The target was a thioredoxin domain-containing protein from Microbulbifer, possibly a single domain of the full protein. Its binding site spanned β-strands, neighbouring helices and loops, and the binder was a nanobody (VHH). All structures and binding outcomes were computed, and none was tested by experiment.

Target sequence: MKITLVKKILADGSPCAKCRDVQQKLEENDQLRFIDQTLIADMRDEQSPGLQLARKYNVERAPFFVVEEEGREPQIYTVYFKLVKDVLQKKAEESKLAS

Starting nanobody: QVQLVESGGGLVQAGGSLRLSCAASGRTSSLAAMGWFRQAQGKEREFVATINLRNGNTYYTNSVKGRFTISRDDATNTVYLQMNSLKPEDTAIYYCAANTLIYADYTPSTTYPDYWGQGTQVTVSS

This is the structural model for those sequences.
């Protein structure tokens, strides 16, 4: 399983407030360790990897998550709580058993 | 919360060497990367080097490749910047920085460090 976070930079170069809020929640709940990579959707750069990924999956919101598992279609999460419920809670339990 | 404290700055002649240290304290288990930025007087802060704390991979800005080496001591949560063959244009305040996320690309224009140190002055005289 690979979890990618996509964060947005606005056209004026400032960071996305919702992205900051979601990152803070991931930190407070010890979930940052489950994010395998982060991509930037920079509104000033049409070639930025995060914008390319947003276009590929037709995602208009930020932040969003792409969850990839072998043999399955990628799953897109635009709502933090749903990612936690469907994905991160299970990963947290698996991490505790493997310790 | 994470605190970053730099040390090792100073005055050195061109061609000389300095080693900077950055000690991290607090919730350091959340850190995924640490690195260095620098800011010369009258210029914008620029990326220098970073190390991925999960796998040890390093990345450098072009102007310091071959001269600067970033390394870490896992036991002490400390990152070092060994600066060799220093030039007057390396004169700047050097800032330690840390991220809680791994970015696929470490370009300075696309990353925002989550934590900054207070900076240490490096002055290279001709």
């Amino acid at each position: 399983m690979k979890i990618t976070l996509v964060k947005k930079i606005l056209a004026d170069g400032s960071p996305c407030a919702k992205c900051r809020d979601v990152q803070q929640k991931l930190e407070e709940n010890d979930q940052l360790r489950f994010i395998d990579q982060t991509l930037i959707a920079d509104m000033r750069d049409e070639q930025s990897p995060g914008l390319q990924l947003a276009r590929k999956y037709n995602v208009e919101r930020a932040p969003f998550f792409v969850v990839e598992e072998e043999g399955r279609e990628p799953q897109i999460y635009t709502v933090y709580f749903k990612l936690v419920k469907d994905v991160l809670q299970k990963k947290a339990e698996e991490s505790k058993l493997a310790s | 919360q994470v605190q970053l404290v730099e040390s090792g700055g100073g005055l050195v002649q061109a061609g000389g060497s300095l080693r900077l240290s950055c000690a991290a304290s607090g919730r350091t288990s959340s850190l995924a990367a640490m690195g260095w930025f620098r800011q010369a007087q009258g210029k914008e802060r620029e990326f220098v080097a970073t190390i991925n704390l999960r796998n040890g991979n390093t990345y450098y800005t072009n102007s310091v490749k071959g001269r600067f080496t970033i390394s870490r001591d896992d036991a002490t949560n400390t990152v070092y910047l060994q600066m060799n063959s220093l030039k007057p244009e390396d004169t700047a305040i050097y800032y330690c920085a840390a991220n809680t996320l791994i970015y696929a690309d470490y370009t300075p224009s696309t990353t925002y460090p989550d934590y900054w140190g207070q900076g240490t002055q490096v002055t290279v005289s001709s």

Residues were numbered sequentially along each chain, without an antibody scheme. In the starting model, CDR3 supplied most of the interface. The backbones of binder Ile102 and Ala104 paired with target Thr38, while binder Leu101 lay against target Leu5, Gln23, Leu32, Ile35 and Thr38. Binder Tyr103 hydrogen-bonded to target Lys7, binder Thr100 and Asp114 to target Gln23, and binder Tyr115 to target Glu27. Binder Thr110 and Tyr112 rested on target Ile40 and Ile9, respectively, and Arg54 of CDR2 bonded to the target backbone at Leu32 and Ile35. Each trial modified the best design so far, called the baseline.

## Trial 1: T111A

Benchmarked against the baseline, the T111A variant ranked about equally for predicted binding. Neither threonine nor alanine at this CDR3 position made steady contact with the target, so the deleted hydroxyl and methyl groups apparently contributed little. Binder Ala104 gained packing against target Gln37, but the substitution was not kept.

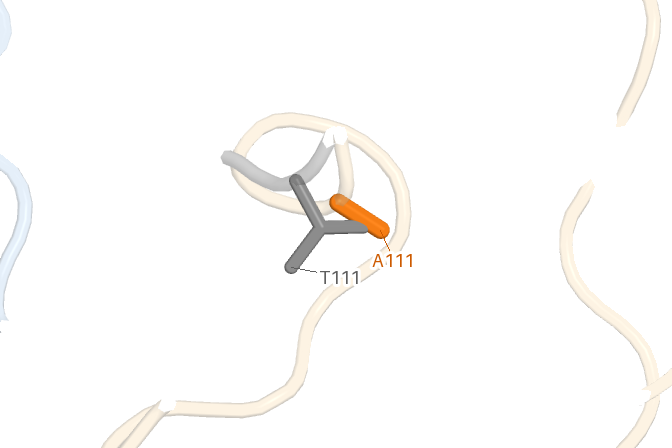
T111A, with the old side chain gray and the new one orange; target residues, blue in the close-ups, were too distant to draw here. Only one of the repeated predictions is pictured each time, with dashes for its possible hydrogen bonds; the text counts only contacts that most of the models share.

## Trial 2: L101N, T110I, Y115R

Under L101N, T110I and Y115R, the interface was predicted to become far weaker. These CDR3 positions had supplied the leucine's largely hydrophobic contacts, packing against target Ile40 and a hydrogen bond to target Glu27. The variant could not be placed reliably. A polar asparagine plausibly suited the leucine's surroundings poorly, although its effect was not isolated.

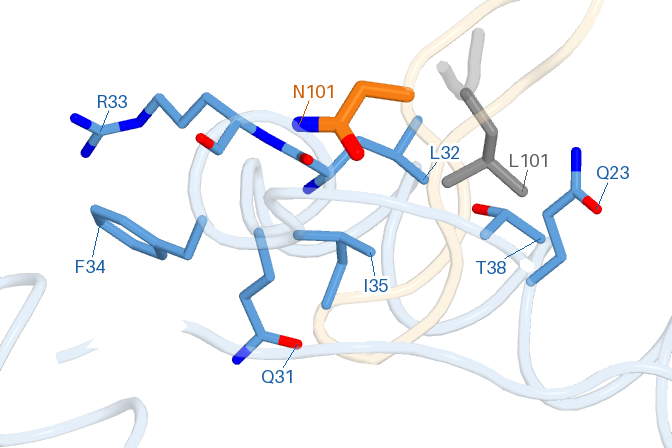
L101N overlaid on the earlier pose, near target Gln23, Leu32, Ile35 and Thr38.

## Trial 3: D114R

The D114R variant was expected to bind far less tightly than the baseline. Asp114 in CDR3 had hydrogen-bonded to target Gln23, and no dependable pose emerged with arginine. The longer, positive side chain probably could not replace the carboxylate as a hydrogen-bond acceptor.

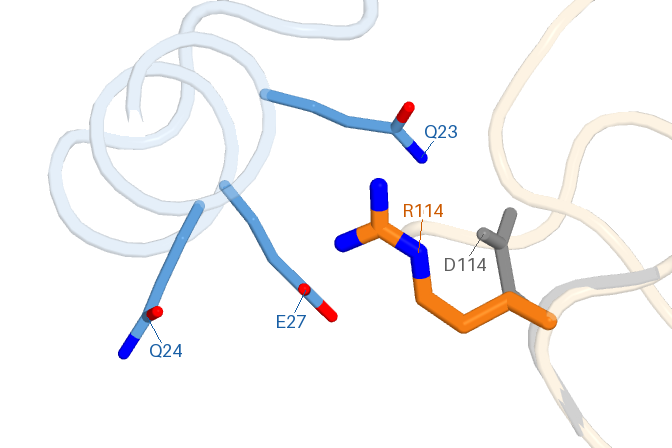
D114R overlaid on the earlier pose, with target Gln23, Gln24 and Glu27.

## Trial 4: S109N

In predicted standing, S109N roughly matched the baseline. Ser109 in CDR3 had only grazed target Asp42 and Arg44, and asparagine made no lasting contact. Exchanging one polar group for another at this margin seemed to matter little, and serine was retained.

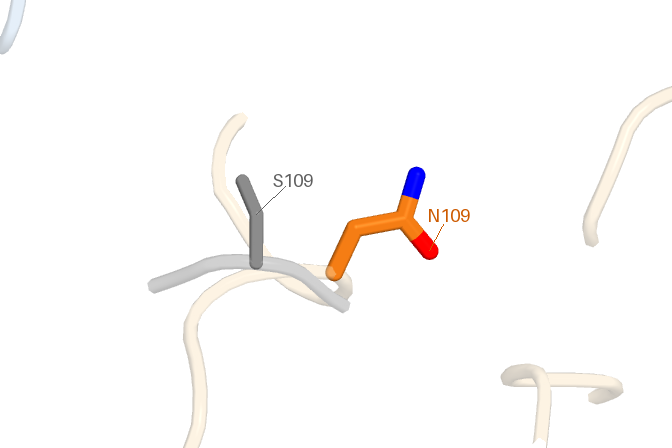
S109N, with the old binder overlaid on the new pose and no target residue near enough to draw.

## Trial 5: N99T

Compared with the baseline, the N99T variant ranked higher for predicted binding. Neither residue at this CDR3 position steadily touched the target, so the contacts did not explain the gain. A β-branched threonine may have favoured an extended backbone just ahead of the binding segment. N99T was carried forward.

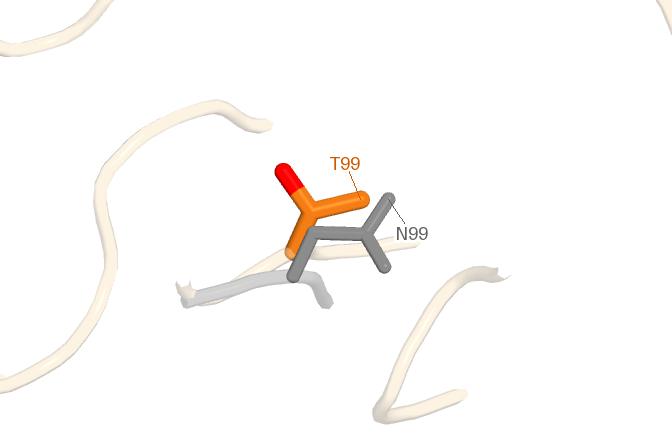
N99T, with no target residue close enough to be drawn.

## Trial 6: Y103F

Under Y103F, the modelled interface became far weaker. Tyr103 in CDR3 had hydrogen-bonded to target Lys7 and packed against target Thr38 and Ile40, whereas the variant had no reliable pose. Because phenylalanine kept the ring and lacked only the hydroxyl, the result suggested that the bond to the lysine was important and that aromatic packing alone was insufficient.

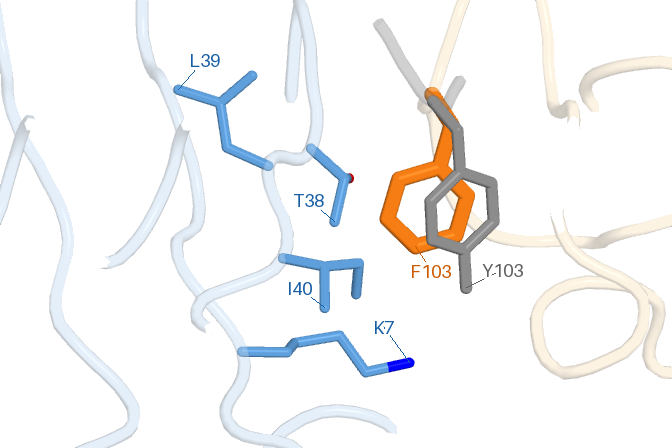
Y103F overlaid on the earlier pose, with target Lys7, Thr38, Leu39 and Ile40.

## Trial 7: L101I, Y103F, T110I

The variant carrying L101I, Y103F and T110I was expected to bind far less tightly than the baseline. Binder Leu101 had nestled among target Leu5, Leu32 and Ile35, while binder Thr110 now only brushed target Ile40. The new complex was too uncertain to assign contacts. Loss of the tyrosine hydroxyl could have sufficed, and the added isoleucines did not compensate.

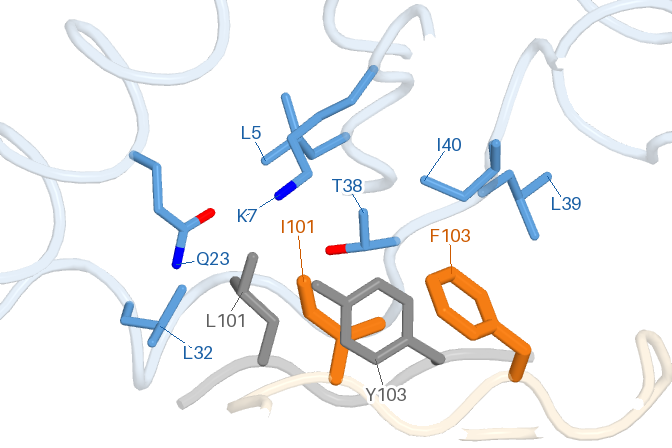
L101I and Y103F, with target Leu5, Lys7, Gln23, Leu32, Thr38 and Ile40.

## Trial 8: R54N, L101M, Y103D

The substitution set R54N, L101M and Y103D fell far below the baseline in predicted binding. It shortened the CDR2 side chain that had reached the target backbone at Leu32 and Ile35, replaced the packed leucine with flexible methionine, and removed the ring lying on target Thr38 and Ile40. No trustworthy pose resulted, and the individual effects could not be separated.

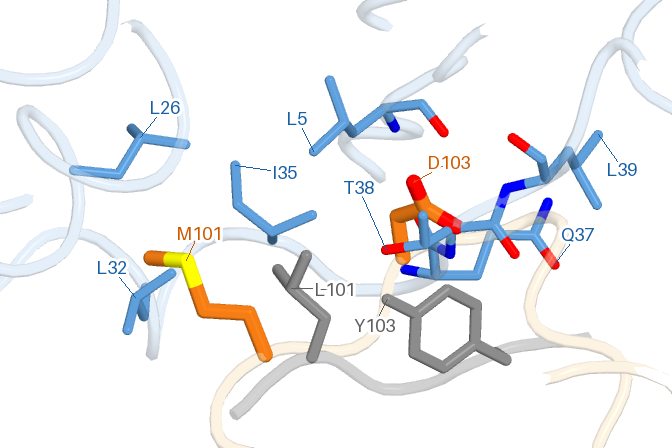
L101M and Y103D overlaid on the earlier pose, near target Leu5, Leu32, Ile35 and Thr38.

## Trial 9: S109P, T111A, P113V

Benchmarked against the baseline, the variant with S109P, T111A and P113V ranked far higher for predicted binding. Of the original CDR3 residues, only Ser109 had even grazed the target. Binder Pro109 now packed against target Ile9 and Ile40, and binder Ala111 against target Pro15, while binder Val113 made no steady contact. Binder Tyr112 gained packing with target Lys7 and Lys8 and a hydrogen bond to the Lys8 backbone, although binder Leu101 lost contact with target Leu5 and Thr38.

Relocating a proline may have reshaped the loop, presenting nonpolar groups to a nonpolar surface and seating the tyrosine more fully. T111A alone had been neutral, and no single substitution could be credited. All three were carried forward.

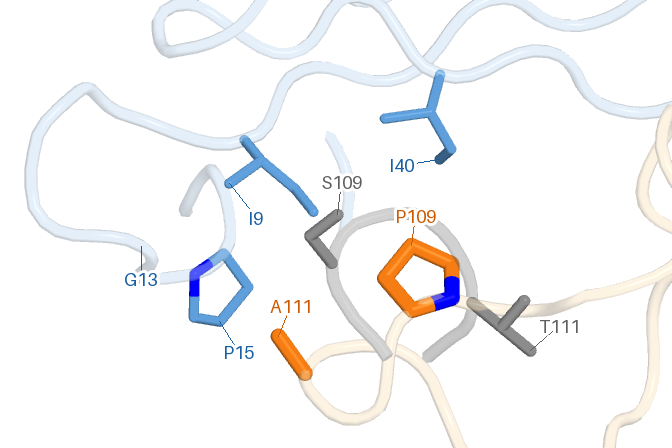
S109P and T111A, with the old binder overlaid on the new pose beside target Ile9, Gly13, Pro15 and Ile40.

## Trial 10: A111V

Under A111V, the interface was predicted to become far weaker. Binder Ala111 had rested against target Pro15, and the valine variant could not be positioned with confidence. The reshaped loop probably left little room for a branched side chain, even though threonine had been tolerated here before trial 9.

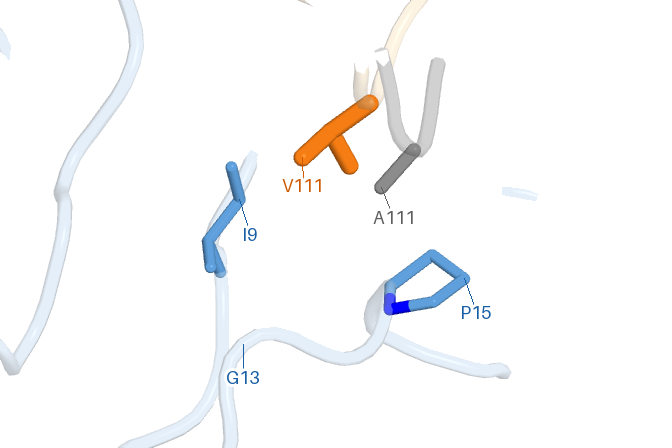
A111V overlaid on the earlier pose, with target Ile9, Gly13 and Pro15.

## Trial 11: I102L, D114G, Y115A

The variant with I102L, D114G and Y115A was expected to bind less tightly than the baseline. Binder Leu102 preserved the main-chain pairing with target Thr38. Glycine lost the aspartate's bond to target Gln23, and alanine lost the tyrosine's marginal contact with target Glu27. A new salt bridge from binder Arg27 to target Glu27 did not make up the difference. The missing Gln23 bond was a plausible cause, though it was not isolated.

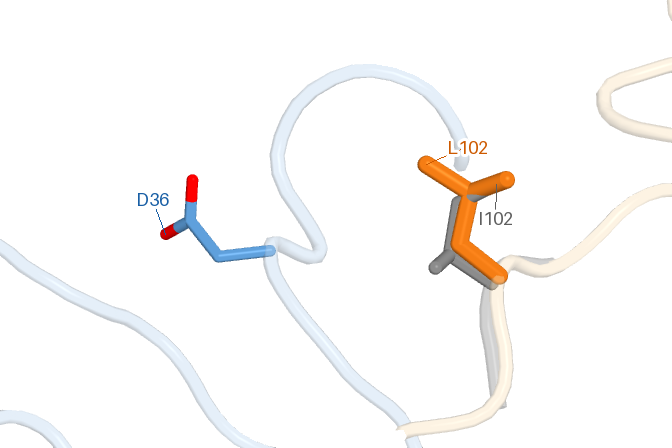
I102L, with target Asp36.

## Trial 12: L101D

In predicted standing, L101D underperformed the baseline by a wide margin. Binder Leu101 had packed against target Gln23, Leu32 and Ile35. Aspartate instead formed a salt bridge with target Lys7 and hydrogen bonds to target Gln23 and Thr38, while binder Asp114 lost its bond to Gln23. The new polar contacts probably did not repay the lost hydrophobic packing and the cost of stripping water from a carboxylate.

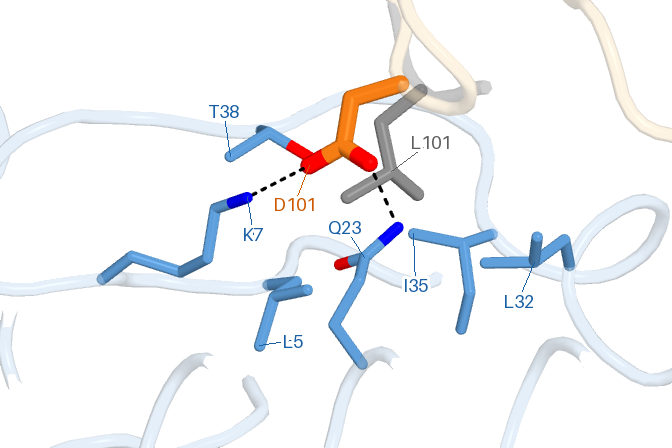
L101D among target Leu5, Lys7, Gln23, Leu32, Ile35 and Thr38.

## Trial 13: Y103D

Compared with the baseline, the Y103D variant ranked far lower for predicted binding. No reliable pose was obtained. Although aspartate could in principle pair with target Lys7, it was probably too short to reproduce the tyrosine's hydrogen bond, and it offered no ring to cover target Thr38 and Ile40.

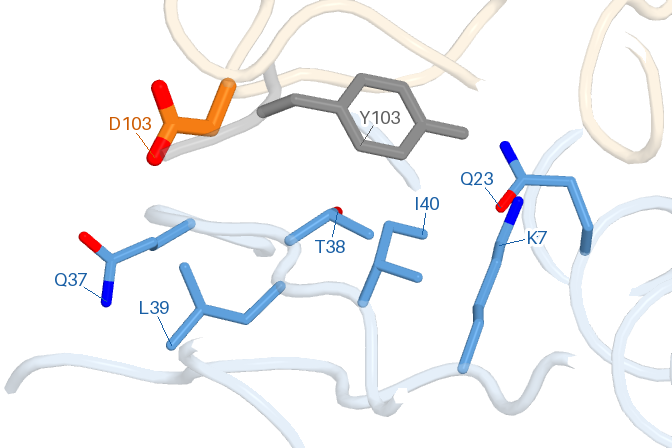
Y103D, with target Lys7, Gln23, Thr38 and Ile40.

## Trial 14: R54P, Y103A, Y112D

Under R54P, Y103A and Y112D, the computed interface became far weaker. Proline could not supply the arginine's bonds to the target backbone, and alanine lacked the tyrosine's ring and hydroxyl. Binder Tyr112 had lain against target Lys7, Lys8, Ile9, Pro15 and Ile40, bonding to the backbone of Lys8 and Cys16. With all of these side chains replaced, the pose was uncertain and the loss could not be apportioned.

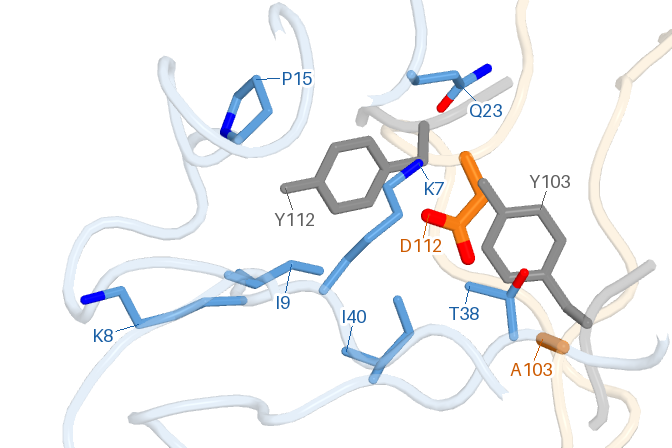
Y112D and Y103A overlaid on the earlier pose, near target Lys7, Lys8, Ile9, Pro15, Thr38 and Ile40.

## Trial 15: S30A

The S30A variant was expected to bind about as well as the baseline. Ser30 in CDR1 had only skimmed target Glu27, and alanine made no persistent contact. The hydroxyl appeared dispensable, but the substitution offered no advantage and was not kept.

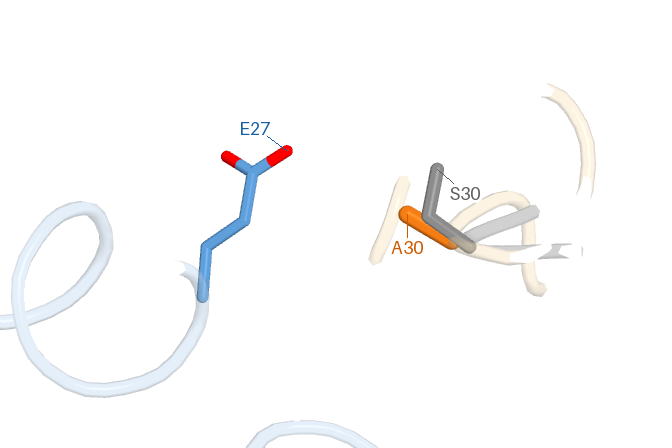
S30A, with target Glu27.

## Trial 16: Y106G

The substitution Y106G outperformed the baseline in predicted binding. Neither tyrosine nor glycine at this CDR3 position steadily engaged the target, leaving the gain unexplained by contacts. Glycine, which tolerates unusual backbone angles, may have eased the turn between the loop's binding segments. Y106G was carried forward.

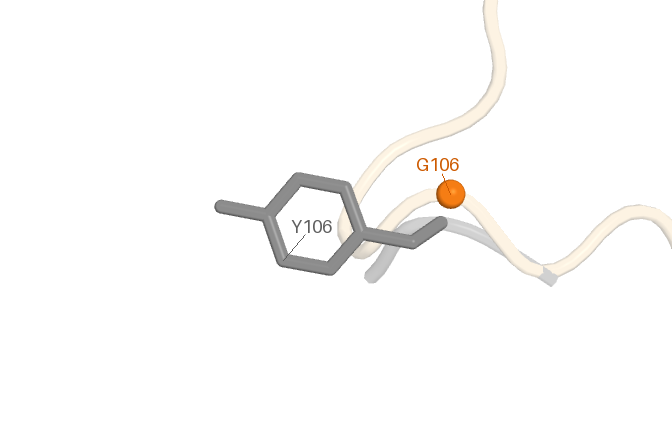
Y106G, with no target residue near enough to show.

## Trial 17: L101I

Benchmarked against the baseline, the L101I variant ranked lower for predicted binding. Isoleucine kept the packing with target Gln23, Leu32 and Ile35 but missed target Leu5, which leucine again reached in this baseline. Binder Thr100 also lost contact with target Leu32, and binder Asp114 its bond to target Gln23, although binder Tyr103 and Ala104 gained some packing. Branching closer to the backbone apparently fitted less well despite similar hydrophobicity.

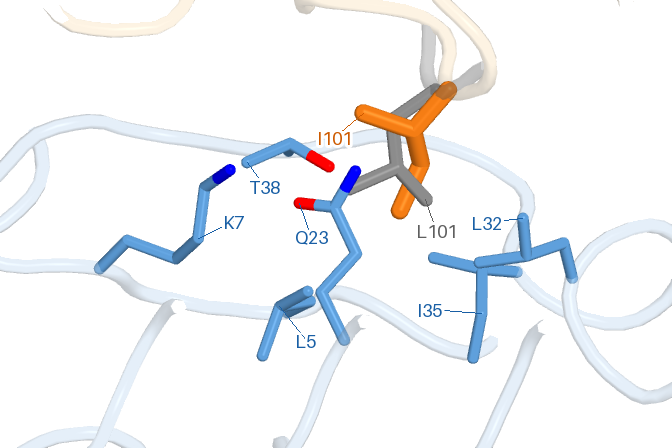
L101I among target Leu5, Lys7, Gln23, Leu32, Ile35 and Thr38.

## Trial 18: Y112F

Under Y112F, the interface was predicted to become far weaker. Binder Tyr112 had packed against target Lys7, Lys8, Ile9, Pro15, Cys19 and Ile40 and hydrogen-bonded to the backbone of Lys8 and Cys16. The pose shifted, and phenylalanine touched only target Lys8 and Met43. The hydroxyl probably held the ring in place by satisfying backbone polar groups.

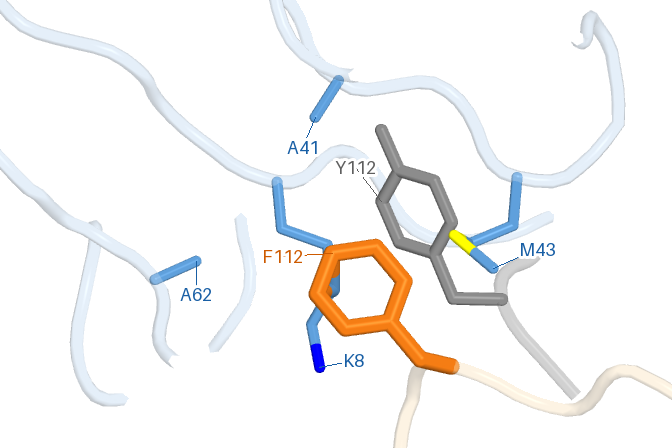
Y112F, with the old binder overlaid on the new pose beside target Lys8, Ala41, Met43 and Ala62.

## Final design and target preferences

The best design was the baseline established in trial 16. It carried N99T, Y106G, S109P, T111A and P113V, had a confidently modelled interface, and ranked far above the starting nanobody for predicted binding.

Final sequence: QVQLVESGGGLVQAGGSLRLSCAASGRTSSLAAMGWFRQAQGKEREFVATINLRNGNTYYTNSVKGRFTISRDDATNTVYLQMNSLKPEDTAIYYCAATTLIYADGTPPTAYVDYWGQGTQVTVSS

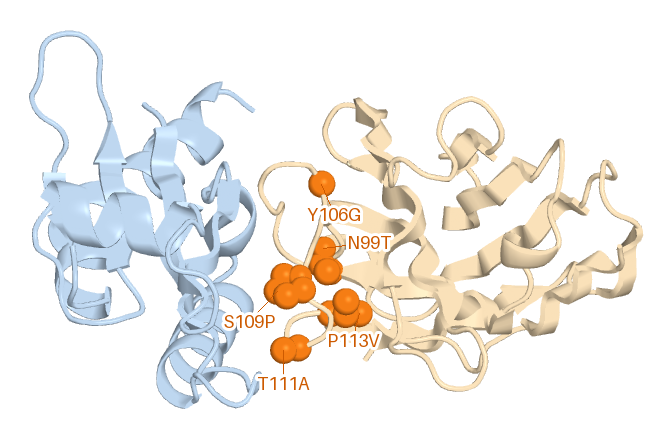
The whole final complex, with the target pale blue, the binder pale orange and side chains that differ from the start as orange spheres.

The predictions favoured a CDR3 that paired its backbone with target Thr38 through positions 102 and 104 and presented tyrosines at 103 and 112. Each tyrosine appeared to need its hydroxyl, the first for target Lys7 and the second for the target backbone at Lys8 and Cys16. Leucine was preferred at binder position 101, against the hydrophobic patch around target Leu32 and Ile35. Binder Thr100 and Asp114 supplied polar partners for target Gln23, and binder Arg54 bonded to the target backbone, although only Asp114 among these was tested alone.

The predictions also favoured binder Pro109, Ala111 and Val113 as a set, with the proline and alanine against target Ile9, Ile40 and Pro15, along with binder Thr99 and Gly106, which may have acted through loop shape. They argued against aspartate or isoleucine at 101, valine at 111, arginine at 114, and replacing either anchoring tyrosine, even with phenylalanine.